# Substitutions in a minibinder against a PIN domain-containing protein

The target is a PIN domain-containing protein from the Rhizobium/Agrobacterium group.

Target sequence: MLKQDAKSNRRMLLLDTTILSARARKRPPEGLRDWLAEASEVAHLCICFPVLMEIKRGLYLSRDEDTKARVLRAIEDIEQSDFFYLGLGRETEDILAQMMASPALKKFWFPNPAQRRQRVSHDLMISAVAITYGTPIVTTDGDFAEIDRYFSLPGVYNPLTGKWVVISVEPIELPRIKGSLADPTM

Starting binder sequence: GLEELVKEMEELKAKMWDQVSALVRNFVNLALAYARIIAKDPDNEFAKERLAQVLKNFEEAFEQWEKDLPGAEDTRRFMKAVREFLALV

Computed backbone of the complex, before any changes:
């Protein structure tokens, strides 16, 4: 038992764009830095190619110098952090291809052209990475719960609400971001 | 009972693991994880609902992409074990 516990490592958690880009806001969520520190004590925090690509794309699309500076600093902070980088692989290719072939998920791959300001999202790629590695996703984005209805995910946790929107493959207690949304008594 | 079905699912996983796609492997791991939670806490209604949803989602994917691929027979046996598990809870 003790030898197995010593071999039991922190679980991996995949941070999506909504969590990592929050550092670049004028008013980042209070307690985000504290949440990241607390979560890193119980889990290995992971990033992946589509998340970092989305943040970097935002840098090159920005027309406001203050926004560019905030996004650039957030990118530098991410690159200097101890996040685990999860790569794309052949299993990820196959899973993503099946997701893209699903009519129910077409809106996640081909954004509606009638929307003039639609932000391009790579939620399918992030989901495929999560499936490949068996890692829950940490996000404030409701779209992953919708993807889960068609391609089951290994977990989805919203740190603002403190709720597992999709229950974790292996149970883990995670902190929530302290603030107005952190009171579960009601 | 529940522990015997979890053991059966684990044995099927070991047999089929190298023969099946990543999507089948994802289903097998999710189903076992929820089944283990339920076996330890049979009153966990959220885990029961989650396992049922995972099975339903996979049955649809299986019919579309997996039924004619290598390992499909063992995959069907695993799906049956999950249905039997859910019937006991």
């Amino acid at each position: 038992m003790l030898k197995q516990d010593a071999k039991s490592n922190r679980r991996m958690l995949l941070l999506d764009t909504t969590i990592l880009s929050a550092r670049a806001r004028k008013r980042p969520p209070e307690g985000l830095r504290d949440w990241l520190a607390e979560a890193s004590e119980v889990a290995h925090l992971c990033i992946c190619f589509p998340v970092l690509m989305e943040i970097k794309r935002g840098l090159y699309l920005s027309r406001d110098e203050d926004t560019k500076a905030r996004v650039l600093r957030a990118i530098e902070d991410i690159e200097q952090s101890d996040f685990f980088y999860l790569g794309l692989g052949r299993e990820t290719e196959d899973i993503l291809a099946q997701m893209m072939a699903s009519p129910a998920l077409k809106k996640f791959w081909f954004p509606n052209p009638a929307q003039r300001r639609q932000r391009v999202s790579h939620d399918l790629m992030i989901s495929a990475v999560a499936i490949t590695y068996g890692t829950p996703i940490v996000t404030t984005d409701g779209d992953f719960a919708e993807i889960d209805r068609y391609f089951s995910l290994p977990g989805v946790y919203n740190p603002l609400t403190g709720k597992w929107v999709v229950i974790s493959v292996e149970p883990i207690e995670l902190p929530r971001i302290k603030g107005s949304l952190a009171d579960p008594t009601m | 009972g529940l522990e015997e079905l979890v053991k059966e699912m684990e044995e099927l996983k070991a047999k089929m693991w190298d023969q099946v796609s990543a999507l089948v492997r994802n289903f097998v791991n999710l189903a076992l994880a929820y089944a283990r939670i339920i076996a330890k806490d049979p009153d966990n209604e959220f885990a029961k609902e989650r396992l049922a949803q995972v099975l339903k989602n996979f049955e649809e994917a299986f019919e579309q992409w997996e039924k004619d691929l290598p390992g499909a027979e063992d995959t069907r046996r695993f799906m049956k074990a999950v249905r039997e598990f859910l019937a006991l809870v």

All structures and binding effects here are model predictions, so experiments might show something different.

## Candidate 1: N57->Y and W65->H

In binder helix 3, N57 hydrogen-bonds to target S152 and the backbone of target D148 and R149, while W65 rests against target F151. The candidate scores far below the parent sequence, meaning the best design so far, here the starting one. The model cannot place it reliably. Tyrosine may be too large for asparagine's polar network, but either substitution could be responsible.

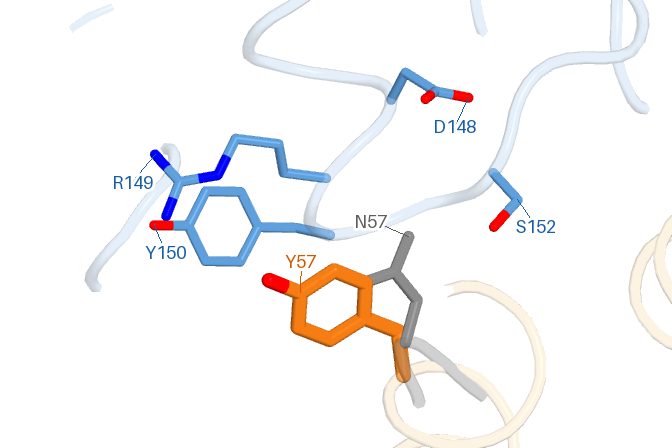
N57->Y near target D148, R149, Y150 and S152, with the old side chain gray, the new one orange and target residues blue. Here and below, any dashes link polar atoms that lie close in one sampled model; the description keeps to bonds found in a majority of the models.

## Candidate 2: A33->G

The methyl group of A33, in binder helix 2, lies against target V169. Removing it is computed to be strongly favorable, and G33 enters the parent sequence. Glycine only grazes V169. Binder Y34 now leans on V169 in place of target I167, and binder L30 loses contact with target L153 and P154. The freed space may let the helix settle differently, though these contacts do not explain so large a gain.

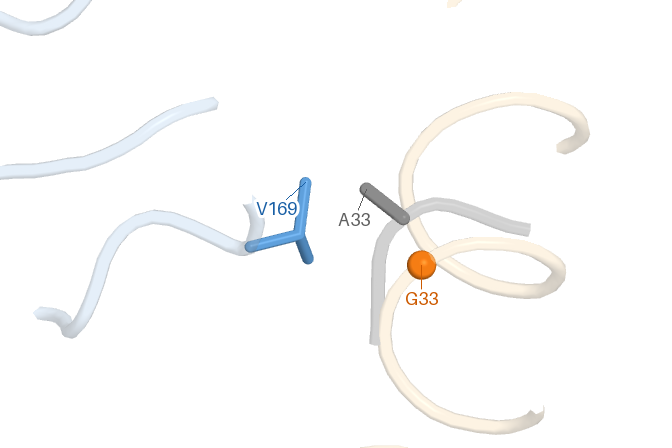
A33->G beside target V169.

## Candidate 3: L30->V and I37->E

In binder helix 2, L30 contacts target S152 and V169, and I37 brushes V169. This candidate is predicted to bind much more weakly and is set aside. V30 keeps only S152, E37 finds no stable partner, and binder Y34, Q53 and N57 each lose a hydrogen bond. A shorter side chain and a new charge probably both suit the nonpolar V169 poorly.

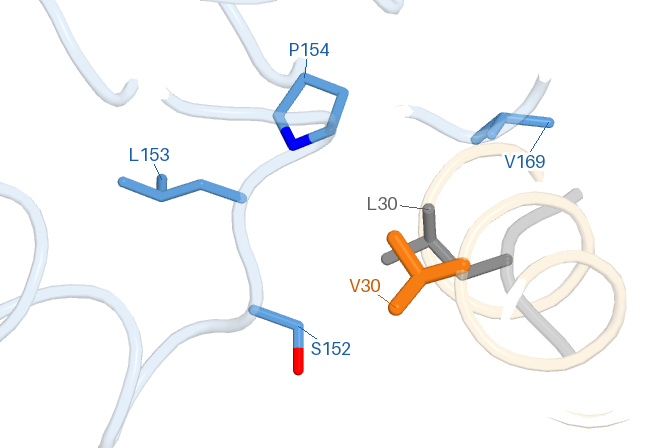
L30->V with target S152, L153, P154 and V169.

## Candidate 4: L30->Y and R50->V

Binder L30 touches target S152 and V169, while R50, in helix 3, forms a salt bridge with target D148. By the model, the pair is far less likely to bind, so the parent sequence stands. No dependable binding arrangement emerges. Crowding by the ring, the loss of arginine's polar reach, or both may be the cause.

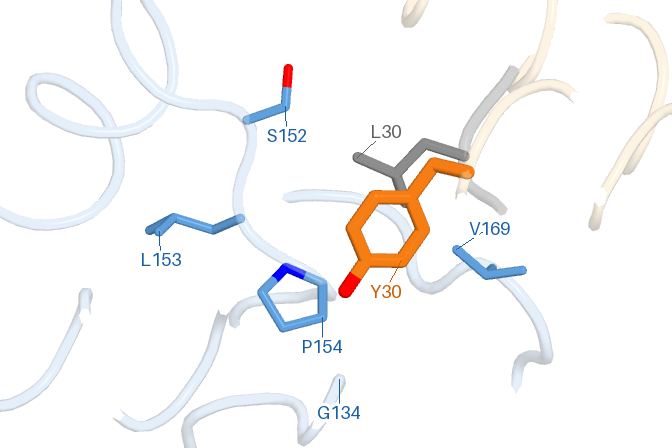
L30->Y among target G134, S152, L153, P154 and V169.

## Candidate 5: L30->I

Binder L30, against target S152 and V169, becomes its isomer. The substitution is computed to be unfavorable and is not kept. I30 retains S152 but trades V169 for target P154. Since size and hydrophobicity hardly change, the position of the branch probably matters.

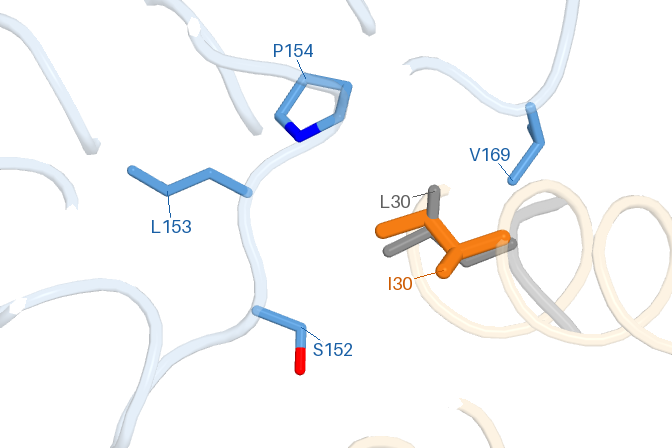
L30->I near target S152, L153, P154 and V169.

## Candidate 6: A22->L

A22, in binder helix 2, sits against target E91 and T132, and its backbone hydrogen-bonds to E91. Leucine here scores far below the parent sequence and is dropped. It keeps those contacts and adds target I95, but binder R25 loses its salt bridge to E91. The extra bulk may disturb the local fit, outweighing the added nonpolar contact.

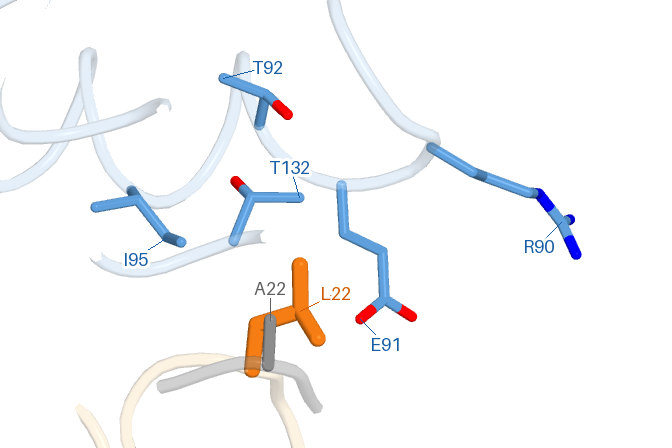
A22->L with target R90, E91, T92, I95 and T132.

## Candidate 7: R50->I

Binder R50, the salt-bridge partner of target D148, now changes alone. Much weaker binding is predicted, and arginine stays. The model cannot settle on a complex. A nonpolar, beta-branched side chain may suit neither the binder's helix nor the nearby carboxylate.

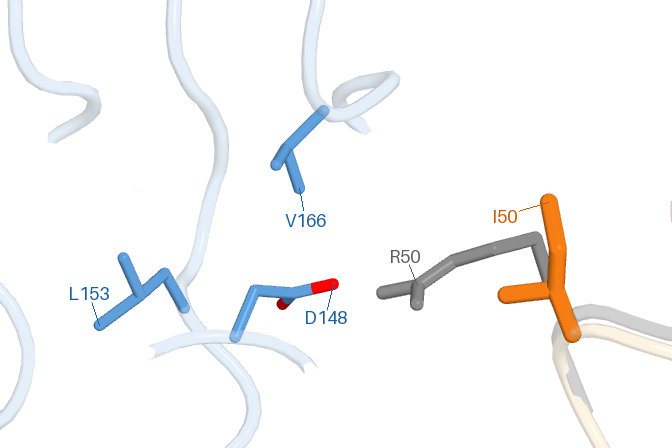
R50->I near target D148, L153 and V166.

## Candidate 8: R25->H and R50->M

Binder R25, in helix 2, pairs with target E91, as binder R50 does with target D148. Replacing both is computed to be strongly unfavorable, and neither substitution is kept. The binder's placement becomes uncertain. Leaving both acidic residues without positive partners is a plausible cause, although the individual effects cannot be separated.

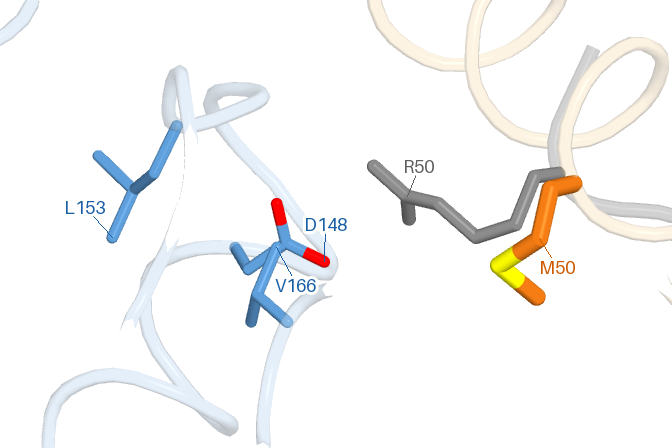
R50->M near target D148, L153 and V166.

## Candidate 9: N26->M and Q53->Y

N26, in binder helix 2, touches target I131 and hydrogen-bonds to the backbone of target S152. Q53, in helix 3, bonds to the backbone of target R149. The model makes this candidate much less likely to bind, and it is discarded. It has no well-defined position on the target, perhaps because the replacements cannot reproduce the amides' backbone hydrogen bonds.

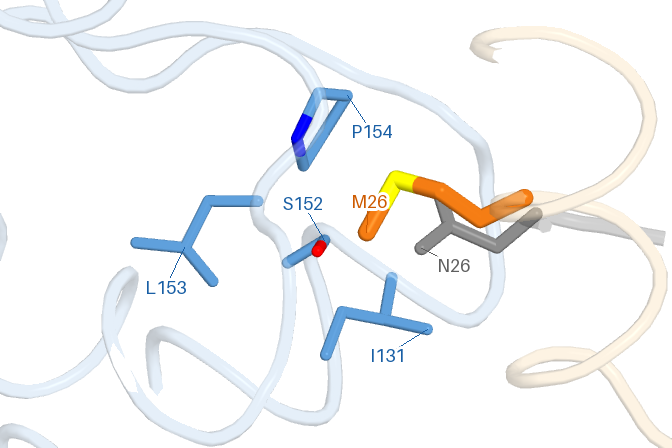
N26->M with target I131, S152, L153 and P154.

## Candidate 10: L30->F and W65->F

Binder L30 contacts target S152 and V169, and binder W65 now lies against target Q98 and A101. The double substitution scores far below the parent sequence, which stays in place. No reliable complex is predicted. The ring may crowd position 30, but this pair alone cannot show which change matters.

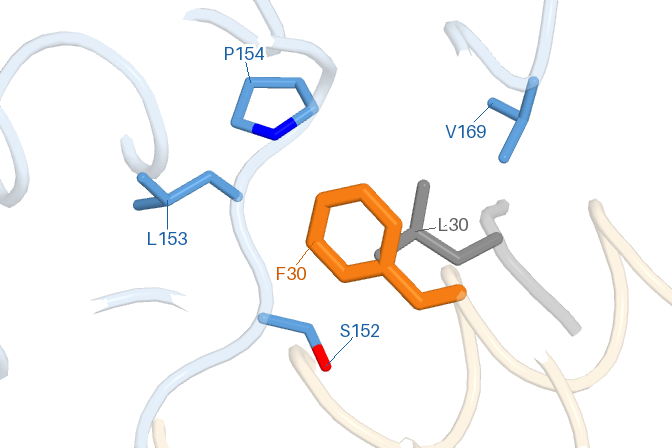
L30->F beside target S152, L153, P154 and V169.

## Candidate 11: Y34->F and A61->N

Y34, in binder helix 2, hydrogen-bonds to the backbone of target I167 and contacts target V169. A61, in helix 3, just reaches target Q98. The candidate is predicted to bind more tightly, and both substitutions are carried forward. F34 gives up the hydrogen bond but lies against both I167 and V169, while N61 meets target F151. Better coverage of nonpolar surface may explain the gain, though neither substitution can be credited alone.

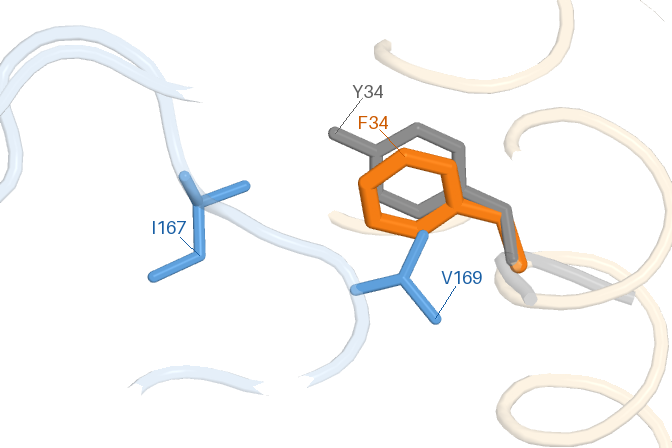
Y34->F beside target I167 and V169.

## Candidate 12: L30->F

Binder L30, which now contacts only target S152, becomes phenylalanine with no accompanying change. This is computed to be strongly unfavorable, so leucine remains. The model finds no convincing placement, suggesting that a rigid ring does not fit here. This substitution could also account for the result of candidate 10.

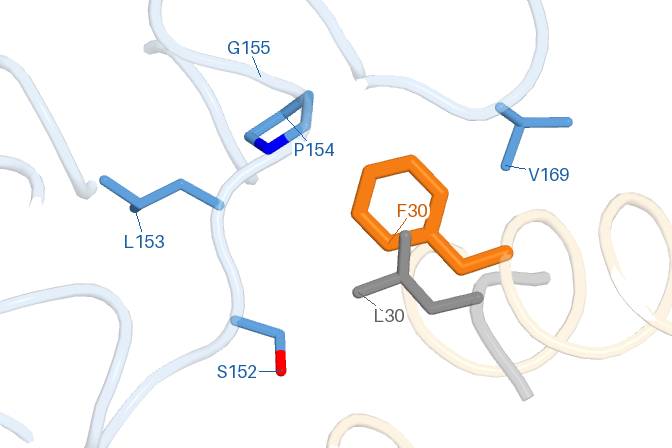
L30->F among target S152, L153, P154, G155 and V169.

## Candidate 13: R25->K and W65->F

Binder R25 forms the salt bridge to target E91, and binder W65 covers target Q98 and A101. The pair scores about level with the parent sequence, which is retained. K25 scarcely reaches E91, F65 keeps tryptophan's partners, and binder N61 gains a hydrogen bond to the backbone of target Y150. The salt bridge and the larger ring both seem dispensable here, although gains and losses may cancel.

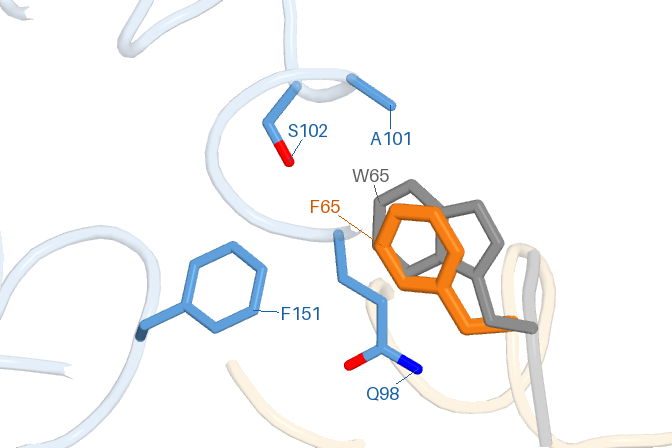
W65->F with target Q98, A101, S102 and F151.

## Candidate 14: F46->Q

F46, in binder helix 3, rests on target I167. With glutamine the binder is more likely to bind, by the model, and Q46 joins the parent sequence. It still touches I167, so the contacts do not explain the gain. A polar side chain may be better suited if this position is partly exposed to water.

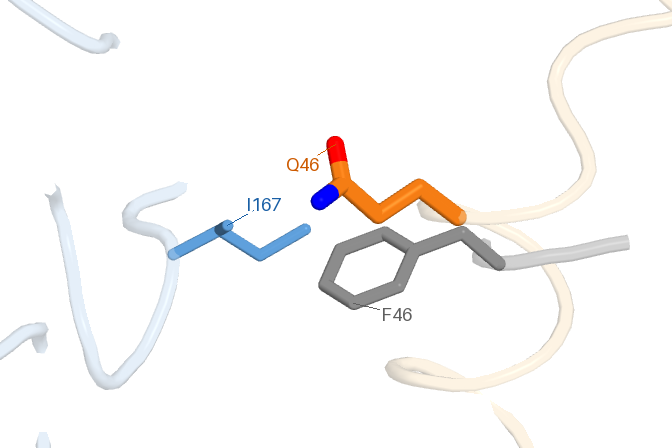
F46->Q beside target I167.

## Candidate 15: R50->H

Binder R50 now pairs with target D148, hydrogen-bonds to the backbone of target L153 and touches target I167. Predicted binding is essentially unchanged, and the parent sequence keeps arginine. H50 retains only I167, while binder N61 gains a bond to the backbone of target Y150. Salt-bridge loss alone therefore seems insufficient to explain candidate 7. Histidine's polarity, the new bond or the intervening substitutions may make the difference.

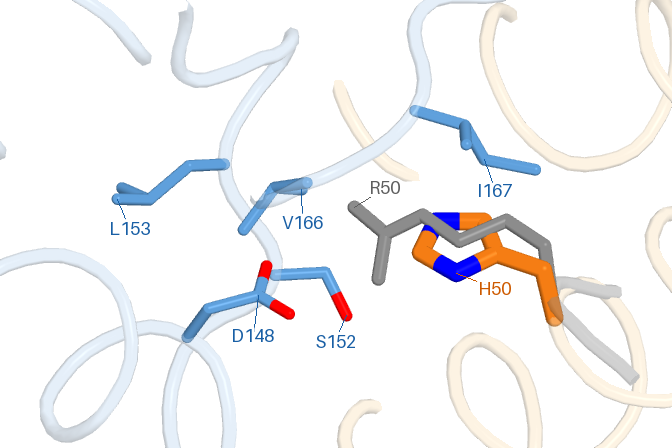
R50->H among target D148, S152, L153, V166 and I167.

## Candidate 16: L30->H and Q53->D

Binder L30 sits against target S152, and binder Q53 now only skims target R149 and S152. Binding is predicted to be much weaker, and both substitutions are dropped. H30 hydrogen-bonds to the backbone of target L153 and contacts target P154 and V169, while D53 has no lasting partner. Burying a polar ring, or adding negative charge near target D148, may cost more than these contacts return.

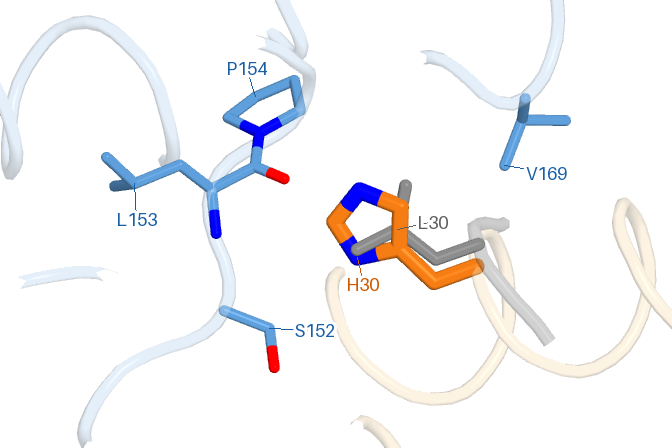
L30->H with target S152, L153, P154 and V169.

## Candidate 17: V54->Y

V54, in binder helix 3, makes slight contact with target S152. Tyrosine scores far below the parent sequence and is not adopted. Y54 lies against S152 and bonds to the backbone of target I167. Binder L30 gains target P154, and binder N57 bonds to the backbone of target R149. However, binder I37 loses target V169, and binder R50 loses its bond to target L153. The large ring probably forces its neighbors into a poorer arrangement.

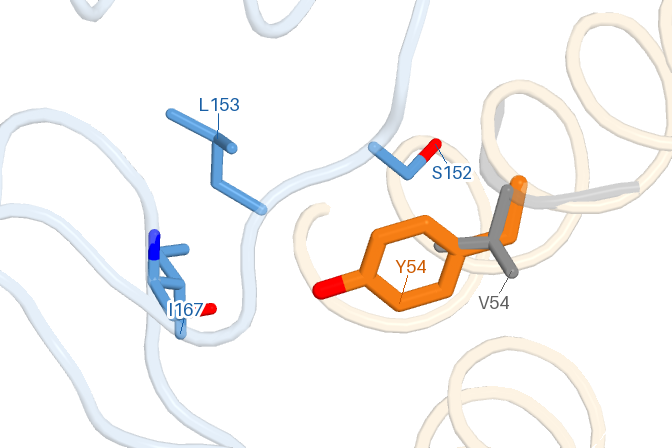
V54->Y near target S152, L153 and I167.

## The final design: A33->G, Y34->F, F46->Q and A61->N

Candidate 14 is the best of the series and scores far above the starting binder, with a confidently predicted interface.

Final binder sequence: GLEELVKEMEELKAKMWDQVSALVRNFVNLALGFARIIAKDPDNEQAKERLAQVLKNFEENFEQWEKDLPGAEDTRRFMKAVREFLALV

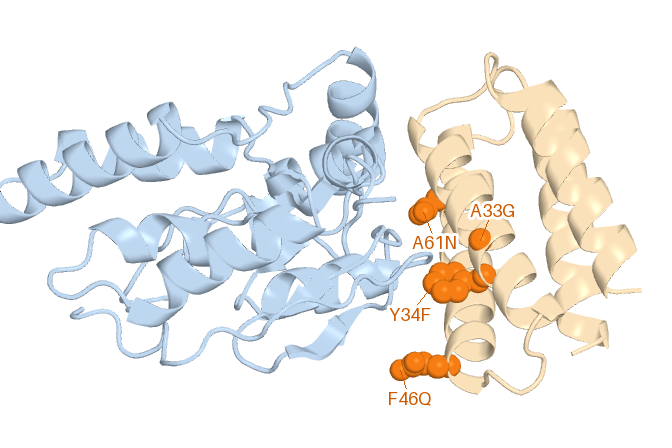
The whole final complex, with the target pale blue, the binder pale orange and side chains that differ from the start as orange spheres.

## What this target wants from a binder

The predictions favor an interface carried by binder helices 2 and 3. In the best design, the short amides N26 and N57 hydrogen-bond to the target backbone at S152 and D148, respectively, although each is replaced only alongside another substitution. Binder F34 and I37 cover the target's nonpolar I167 and V169 region, with glycine favored at binder position 33 and glutamine at 46. Binder L23 and N61 meet target F151, and an aromatic ring at position 65 covers target Q98 and A101.

Binder R25 and R50 face target E91 and D148. Lysine at 25, together with phenylalanine at 65, is tolerated, as is histidine at 50, so polar or basic character may matter more than either salt bridge. Position 30 appears to need leucine's particular shape, since every candidate that replaces it scores lower. The predictions argue against rings there, isoleucine at 50 and added bulk at 22 or 54, even when new contacts form. Acidic residues at 37 and 53 also look unfavorable, though that evidence comes only from paired substitutions.